Engineer: An exposed phenylalanine sits among glutamates on the strands of our target, a lipocalin-like domain-containing protein from Azospirillum.

The target is: MTAARRCKVLGKWRLTEADQWDRAYLDLVEPAYIRFDEDGRSEMVFGALQADLGCETGVSIIFFDFEGNDEMTSIHGTGTAELAEDESLEVEISIHHGDEILIKAHRW

The starting nanobody is: EVQLVESGGGLVQPGGSLTLSCAASGFTMSLAPMAWYRQAPGKKRELVAGIGPKGGLYYMDSVKGRFTISRDNAKNSVYLQMNSLRAEDTAVYYCAAFVINGGRIRLYWGQGTLVTVSS

Modelled complex:
Amino acid sequence: MTAARRCKVLGKWRLTEADQWDRAYLDLVEPAYIRFDEDGRSEMVFGALQADLGCETGVSIIFFDFEGNDEMTSIHGTGTAELAEDESLEVEISIHHGDEILIKAHRW
Amino acid sequence: EVQLVESGGGLVQPGGSLTLSCAASGFTMSLAPMAWYRQAPGKKRELVAGIGPKGGLYYMDSVKGRFTISRDNAKNSVYLQMNSLRAEDTAVYYCAAFVINGGRIRLYWGQGTLVTVSS
Repeated sequence: MTAARRCKVLGKWRLTEADQWDRAYLDLVEPAYIRFDEDGRSEMVFGALQADLGCETGVSIIFFDFEGNDEMTSIHGTGTAELAEDESLEVEISIHHGDEILIKAHRW
Repeated sequence: EVQLVESGGGLVQPGGSLTLSCAASGFTMSLAPMAWYRQAPGKKRELVAGIGPKGGLYYMDSVKGRFTISRDNAKNSVYLQMNSLRAEDTAVYYCAAFVINGGRIRLYWGQGTLVTVSS
């Protein structure tokens, strides 16, 4: 019998605040989000960036890497997403040779 | 300047234990996700265990129940307690931090400490 603990970070999250960008930029192409899924469909979209995620899921934190595009430019990097006490999500993103971004998100 | 210095690696028999330590300086560790990665020769570096500033924990499946990550923010240190060591745990172990400096987040690595598990 396995007592599996499900990651509390799974699901879709609306990215609402970033330390470097206003809301208009976050939602440049579509409403910005990050989605964590157990079946390999994890992804994030903000600004002109679209990326697939490879996730290592704990109970209240995910460590992830990503590959995708910012407009026509290929990008990759790493990040973390950790559940806060107020049930919001704190997302930290480091794009290899690019921007470093701290984002606040809420369940969507 | 950000520095991460690992220690505690060495030669150990299967079934043995080691404690790895990572001394951090040059950033506010209490705000940073911290992690241990390992890399065996000819293999990709892999995430072994992680700990968030809010206490969230991650362990790779093969080490669950055997390894424990912890942090002591007062000492600016992160630890990896490794028990029931196996030959496949042989690797260079790296401490890593997602450091916020001046509103920027960067992933920093230590120089690594070698763990050898041999029968």

How do they meet?

Analyst: With each chain numbered sequentially, binder P33, L47, Y58 and F98 surround that phenylalanine, F63. The CDR2 backbone hydrogen-bonds to target E82, and CDR3 reaches target E100. All structures and binding effects here are computed, not measured.

Engineer: By your estimate, does G50F/G52Y strengthen, weaken or preserve binding?

Analyst: It weakens it greatly, by this estimate. In CDR2, G50 grazes target F63, and G52 grazes target I61 and E82. The mutant has no reliable pose, perhaps because the rings lack room.

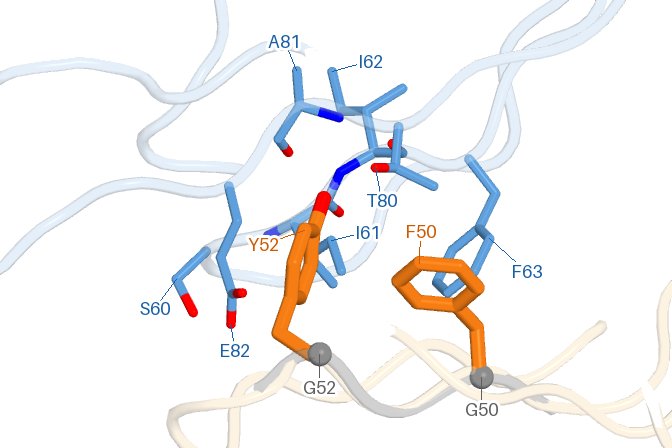
G50F/G52Y overlaid on the earlier pose, with old side chains gray, new ones orange, and target residues including I61, F63 and E82 blue. Dashes in these pictures mark polar contacts in a single prediction; the text follows the consensus of the predictions, so the two can differ.

Engineer: Would one expect G50P to bind less well than the start?

Analyst: Yes, it is predicted to bind much less well. No convincing complex forms. Proline may distort the binder's backbone beside target F63.

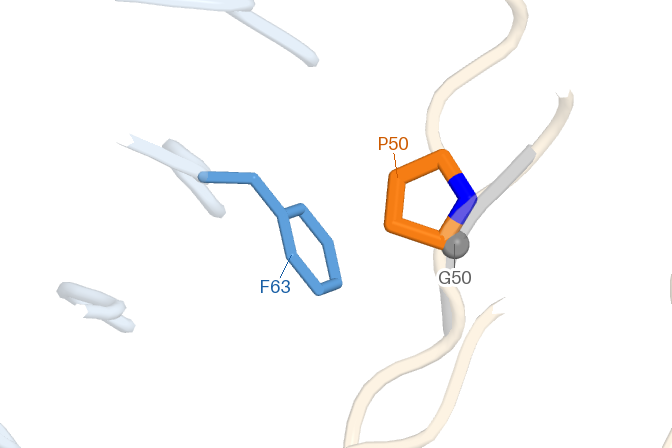
G50P overlaid on the earlier pose beside target F63.

Engineer: Would P33M hurt the binder's grip?

Analyst: Yes, a large loss is predicted. P33 in CDR1 rests against target F63, T80 and E92. Methionine leaves the placement uncertain and may be too long for that space.

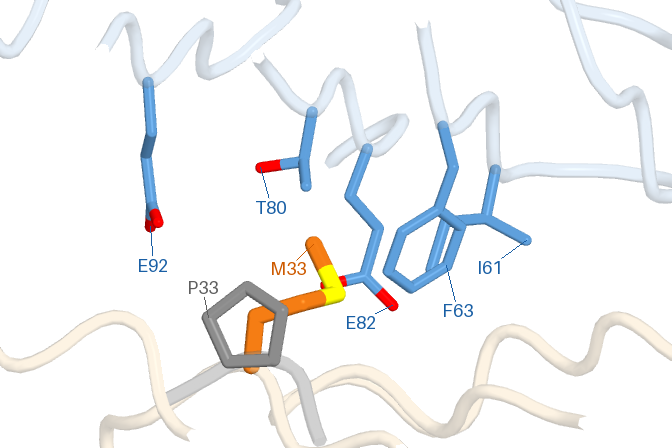
P33M near target F63, T80 and E92.

Engineer: What is your estimate for P33T/K54Y?

Analyst: Much stronger predicted binding. T33 keeps the packing on target F63, which binder A35 now joins. In CDR2, Y54 trades lysine's salt bridge to target E90 for a hydrogen bond, while still lying against E82, A84 and E90. Neither edit can be credited alone, and both carry forward.

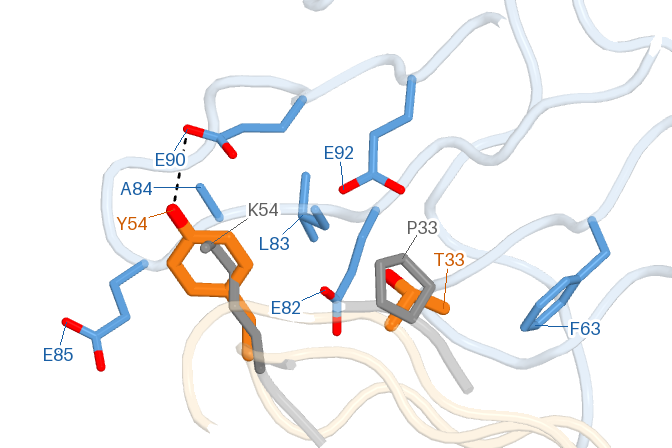
P33T/K54Y with target F63, E82, A84 and E90.

Engineer: Should G52F/P53K bind less well than the best design so far?

Analyst: Yes, its predicted binding is far weaker. Both original CDR2 residues lightly touch target E82, and the mutant cannot be placed reliably. Crowding at binder position 52 is plausible, though the edits are not separated.

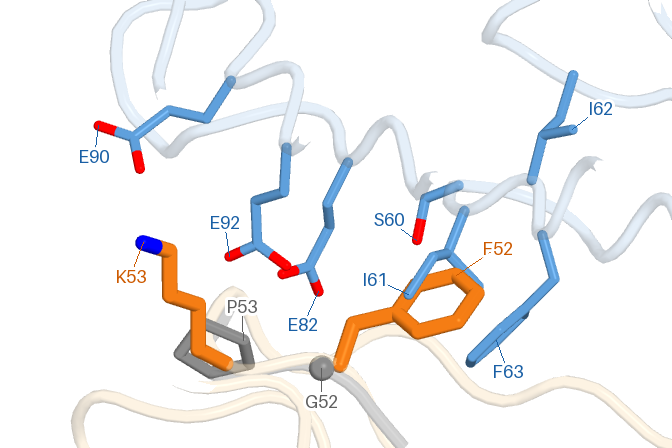
G52F/P53K overlaid on the earlier pose near target I61, E82, E90 and E92.

Engineer: Would P53R loosen the grip?

Analyst: No, it is predicted to improve it greatly. Where proline only brushes target E82, R53 makes a backbone hydrogen bond to it and salt bridges to target E90 and E92. A long, positive side chain appears well matched to this acidic cluster. Binder F98 also gains contact with target T78, and binder L107 with target S94 and E100. P53R carries forward.

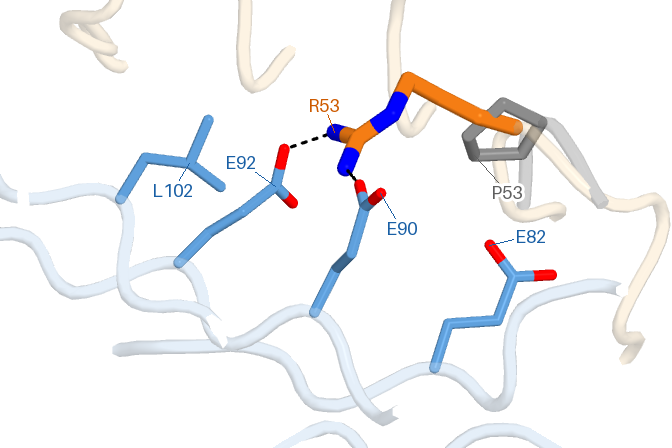
P53R with target E82, E90 and E92.

Engineer: Does I105E/R106K strengthen, weaken or preserve binding?

Analyst: It weakens it, by this estimate. In CDR3, I105 lies against target E92, E100, I101 and L102, whereas glutamate scarcely reaches E100, possibly repelled by the acids. K106 hydrogen-bonds to the backbone of target E100 but lacks arginine's salt bridge. Either edit could contribute.

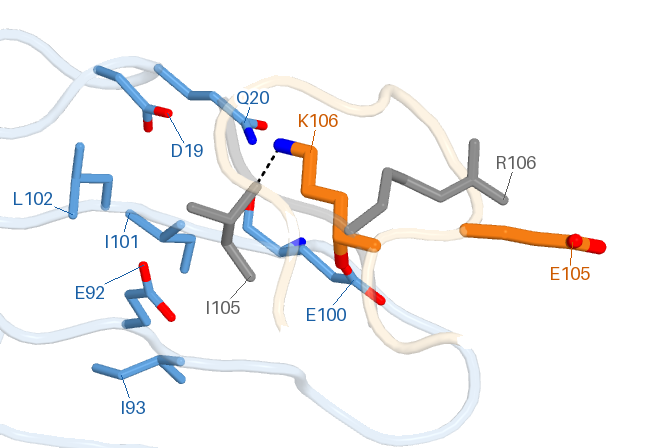
I105E/R106K with target E92, E100, I101 and L102.

Engineer: Is M29V/Y58H expected to bind less well than the best design so far?

Analyst: No, it is predicted to bind better. In CDR2, H58 keeps tyrosine's hydrogen bond to target E56 and its packing, adding contact with target G58 and a hydrogen bond to the T57 backbone. Position 29 in CDR1 has no steady contact either way, so histidine is the likelier contributor, though unproven. Both edits carry forward.

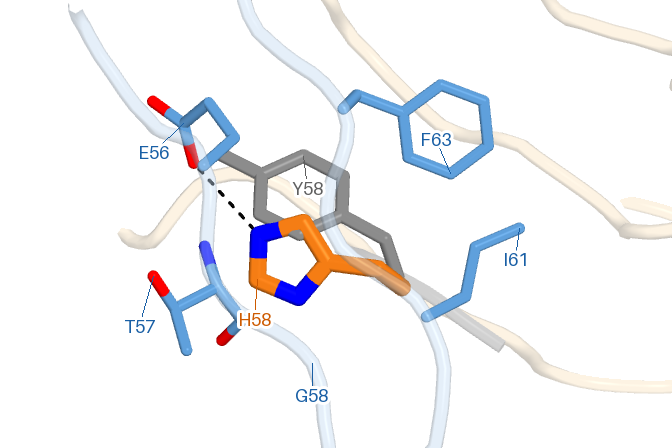
Y58H with target E56, T57, G58 and F63.

Engineer: Would H58F/L107A hurt the grip?

Analyst: Yes, severely, in the prediction. F58 keeps histidine's packing but cannot hydrogen-bond to target E56 or T57. Shortening L107 in CDR3 removes its contact with target T78 and S94, and binder F98 loses much of its packing too. The blame cannot be divided between the edits here.

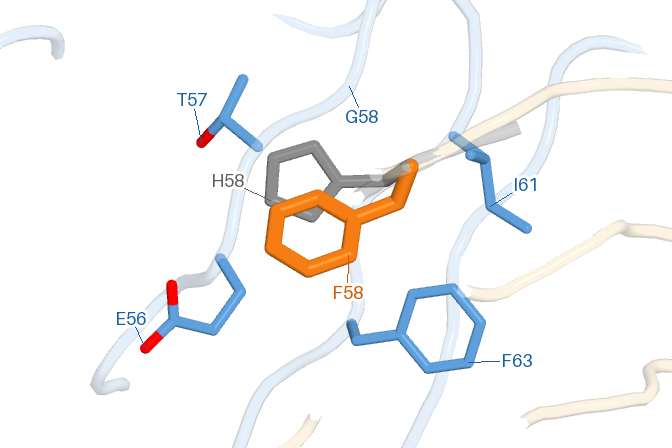
H58F with target E56, T57, G58 and F63.

Engineer: How do you estimate G52D/R53Y affects binding?

Analyst: It sharply weakens predicted binding, and no dependable pose emerges. Tyrosine cannot reproduce arginine's salt bridges to target E90 and E92, while aspartate would put bulk and negative charge near target E82. Both are plausible causes.

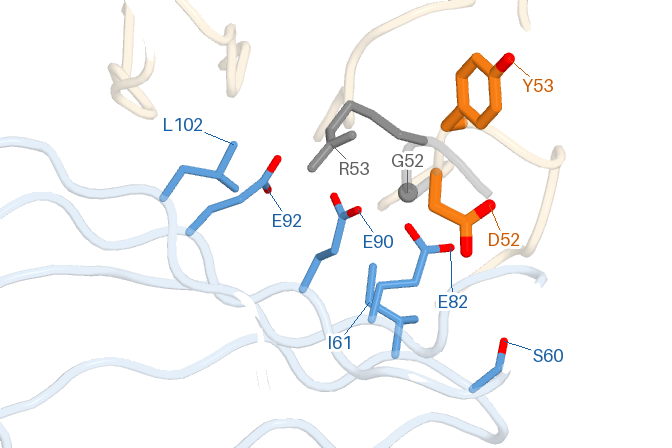
G52D/R53Y overlaid on the earlier pose near target I61, E82, E90 and E92.

Engineer: Should T33Y/Y54I bind less well than the best design so far?

Analyst: Yes, it is expected to bind far less well. In that design, T33 touches target F63 and hydrogen-bonds to E92, while Y54 covers target E82, A84, E85 and E90. The mutant has no trustworthy pose, so contacts cannot say which edit matters.

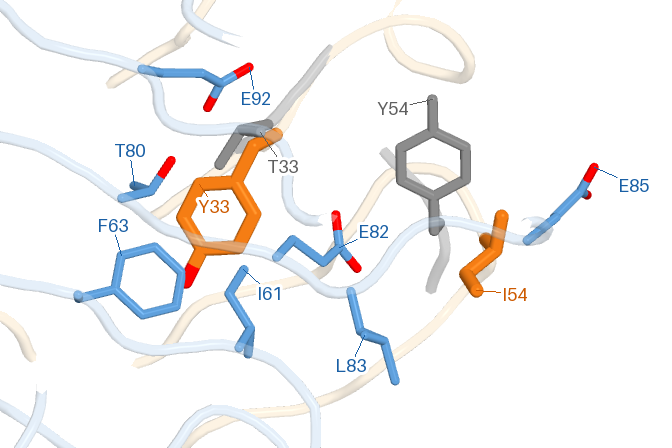
T33Y/Y54I overlaid on the earlier pose near target F63, E82, E85 and E92.

Engineer: Would R106H weaken the hold?

Analyst: No, predicted binding holds steady. A hydrogen bond replaces the salt bridge to target E100, and the backbone of binder L107 gains another to the same residue. A full positive charge seems dispensable here, but with no gain, R106 stays.

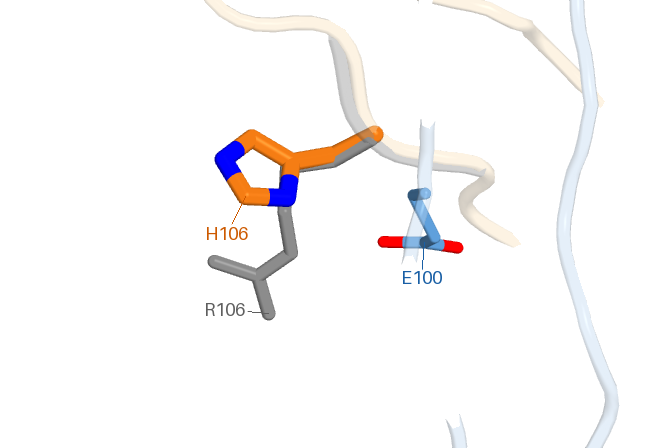
R106H beside target E100.

Engineer: Does G52Q strengthen, weaken or preserve binding?

Analyst: It weakens it greatly, by this estimate. The binder adopts a different pose, with Q52 contacting target D27 and L28 instead of I61 and E82. This single edit suggests that the original pose needs glycine's small size or backbone freedom.

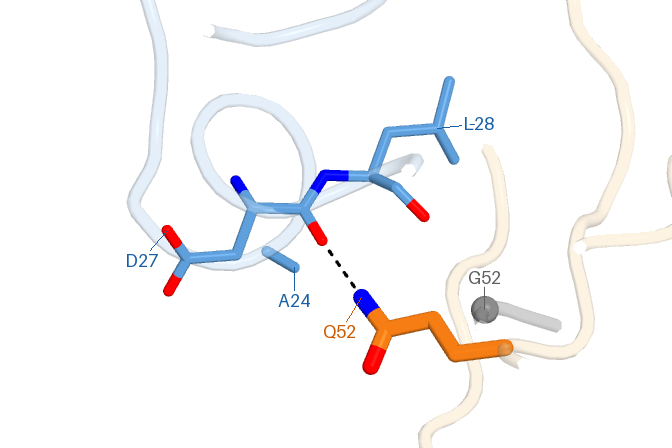
G52Q near target A24, D27 and L28, with the old binder overlaid on the new pose.

Engineer: Would one expect Y54H/H58N to bind less well?

Analyst: No, comparable binding is predicted. H54 retains tyrosine's contacts and adds a hydrogen bond to target E85. N58 packs less widely but still touches target F63 and hydrogen-bonds to the backbone of E56 and I61. Neither edit is kept.

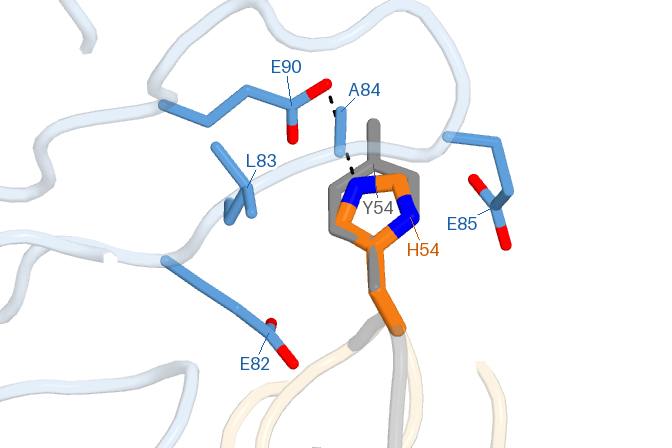
Y54H with target E82, A84, E85 and E90.

Engineer: Would Y54I alone hurt the grip?

Analyst: No, binding is expected to hold. Isoleucine loses the hydrogen bond to target E90 and the contact with E85, but keeps the other packing and the backbone bond to E82. Tyrosine's hydroxyl therefore seems optional, though Y54 stays.

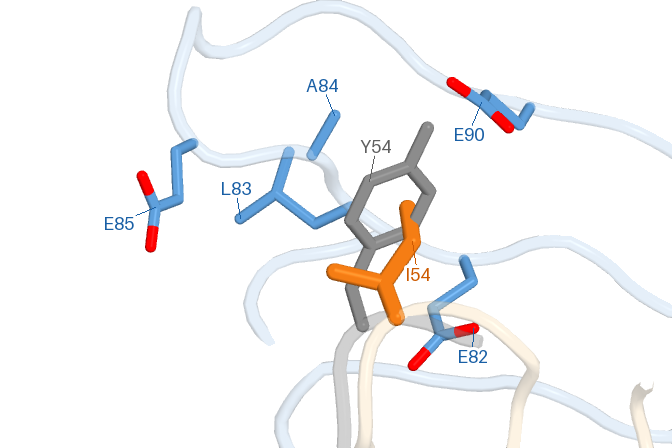
Y54I with target E82, A84, E85 and E90.

Engineer: And your estimate for T33Y alone?

Analyst: Far weaker predicted binding, with no credible pose. Like methionine, tyrosine probably overfills the space beside target F63 and E92. This edit is enough to account for the T33Y/Y54I result.

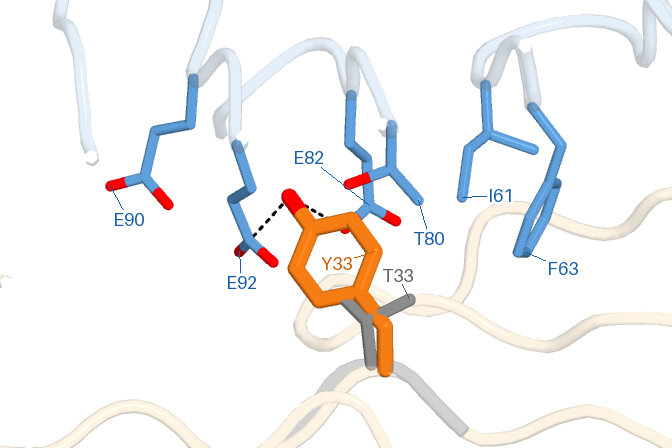
T33Y near target F63, T80 and E92.

Engineer: Should Y54D/R104Q bind less well than the best design so far?

Analyst: Yes, its computed binding is much weaker. The pose changes, and neither new residue keeps a steady contact. Aspartate may be repelled by target E82, E85 and E90, but CDR3 also loses R104's hydrogen bond and packing with target Q20.

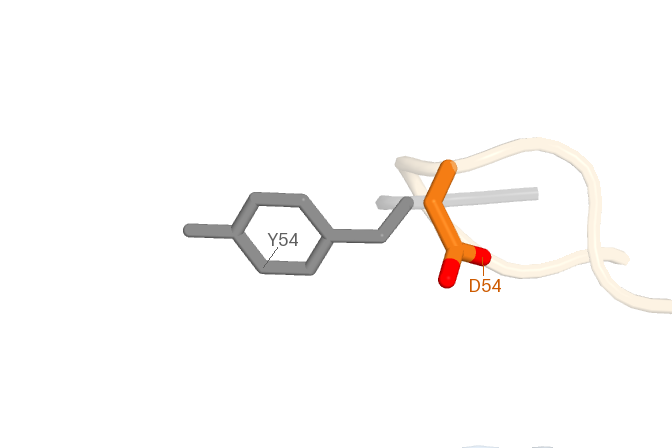
Y54D with the old binder overlaid on the new pose and no target residue near enough to draw.

Engineer: Would A35M/H58L hurt the grip?

Analyst: No, modelled binding is about the same. In CDR1, M35 settles against target F63, which alanine only grazes. L58 loses histidine's hydrogen bonds but still lies against target E56, T57 and F63. Added packing may offset the lost bonds, or those bonds may matter little. Neither edit is kept.

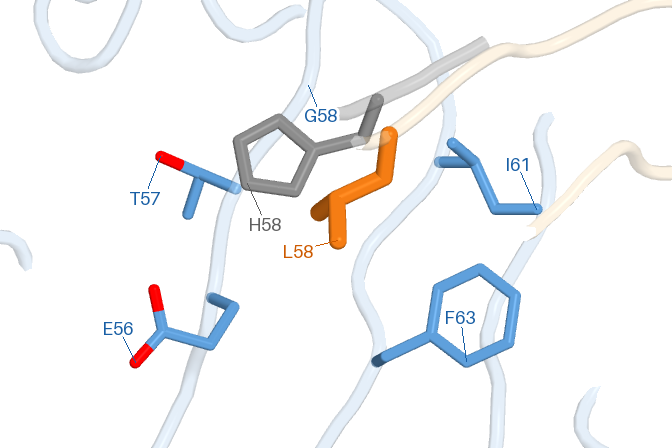
H58L with target E56, T57, G58 and F63.

Engineer: Which design comes out best overall?

Analyst: The one carrying M29V/P33T/P53R/K54Y/Y58H. It is predicted to bind far better than the start, with a confidently modelled interface.

Its sequence is: EVQLVESGGGLVQPGGSLTLSCAASGFTVSLATMAWYRQAPGKKRELVAGIGRYGGLHYMDSVKGRFTISRDNAKNSVYLQMNSLRAEDTAVYYCAAFVINGGRIRLYWGQGTLVTVSS

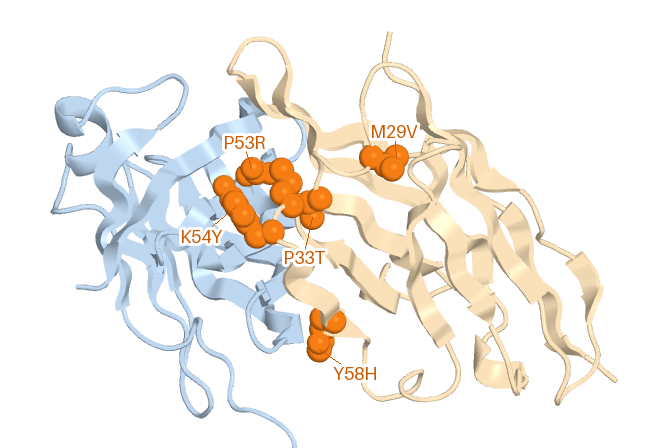
The final complex, with the target pale blue, the binder pale orange and side chains that differ from the start as orange spheres.

Engineer: What does this target want from a binder?

Analyst: The predictions favor close packing around target F63 and polar partners for the surrounding glutamates. The clearest single gain is arginine at binder position 53, pairing with target E90 and E92 while the CDR2 backbone bonds to target E82. Nearby, they favor a compact binder residue such as threonine at 33, and glycine at 50 and 52.

Binder position 54 accepts tyrosine, histidine or isoleucine, apparently for packing. Histidine suits position 58, with asparagine and leucine comparable in paired edits. In CDR3, the favored design lays hydrophobic F98, I105 and L107 across the target's strands, with R106 facing target E100, where histidine also serves.

The predictions argue against bulk at binder position 33 and against replacing either glycine. Less certainly, since the evidence comes from paired edits, they also discourage trimming L107 or putting acids at binder positions 54 and 105, opposite an already acidic surface.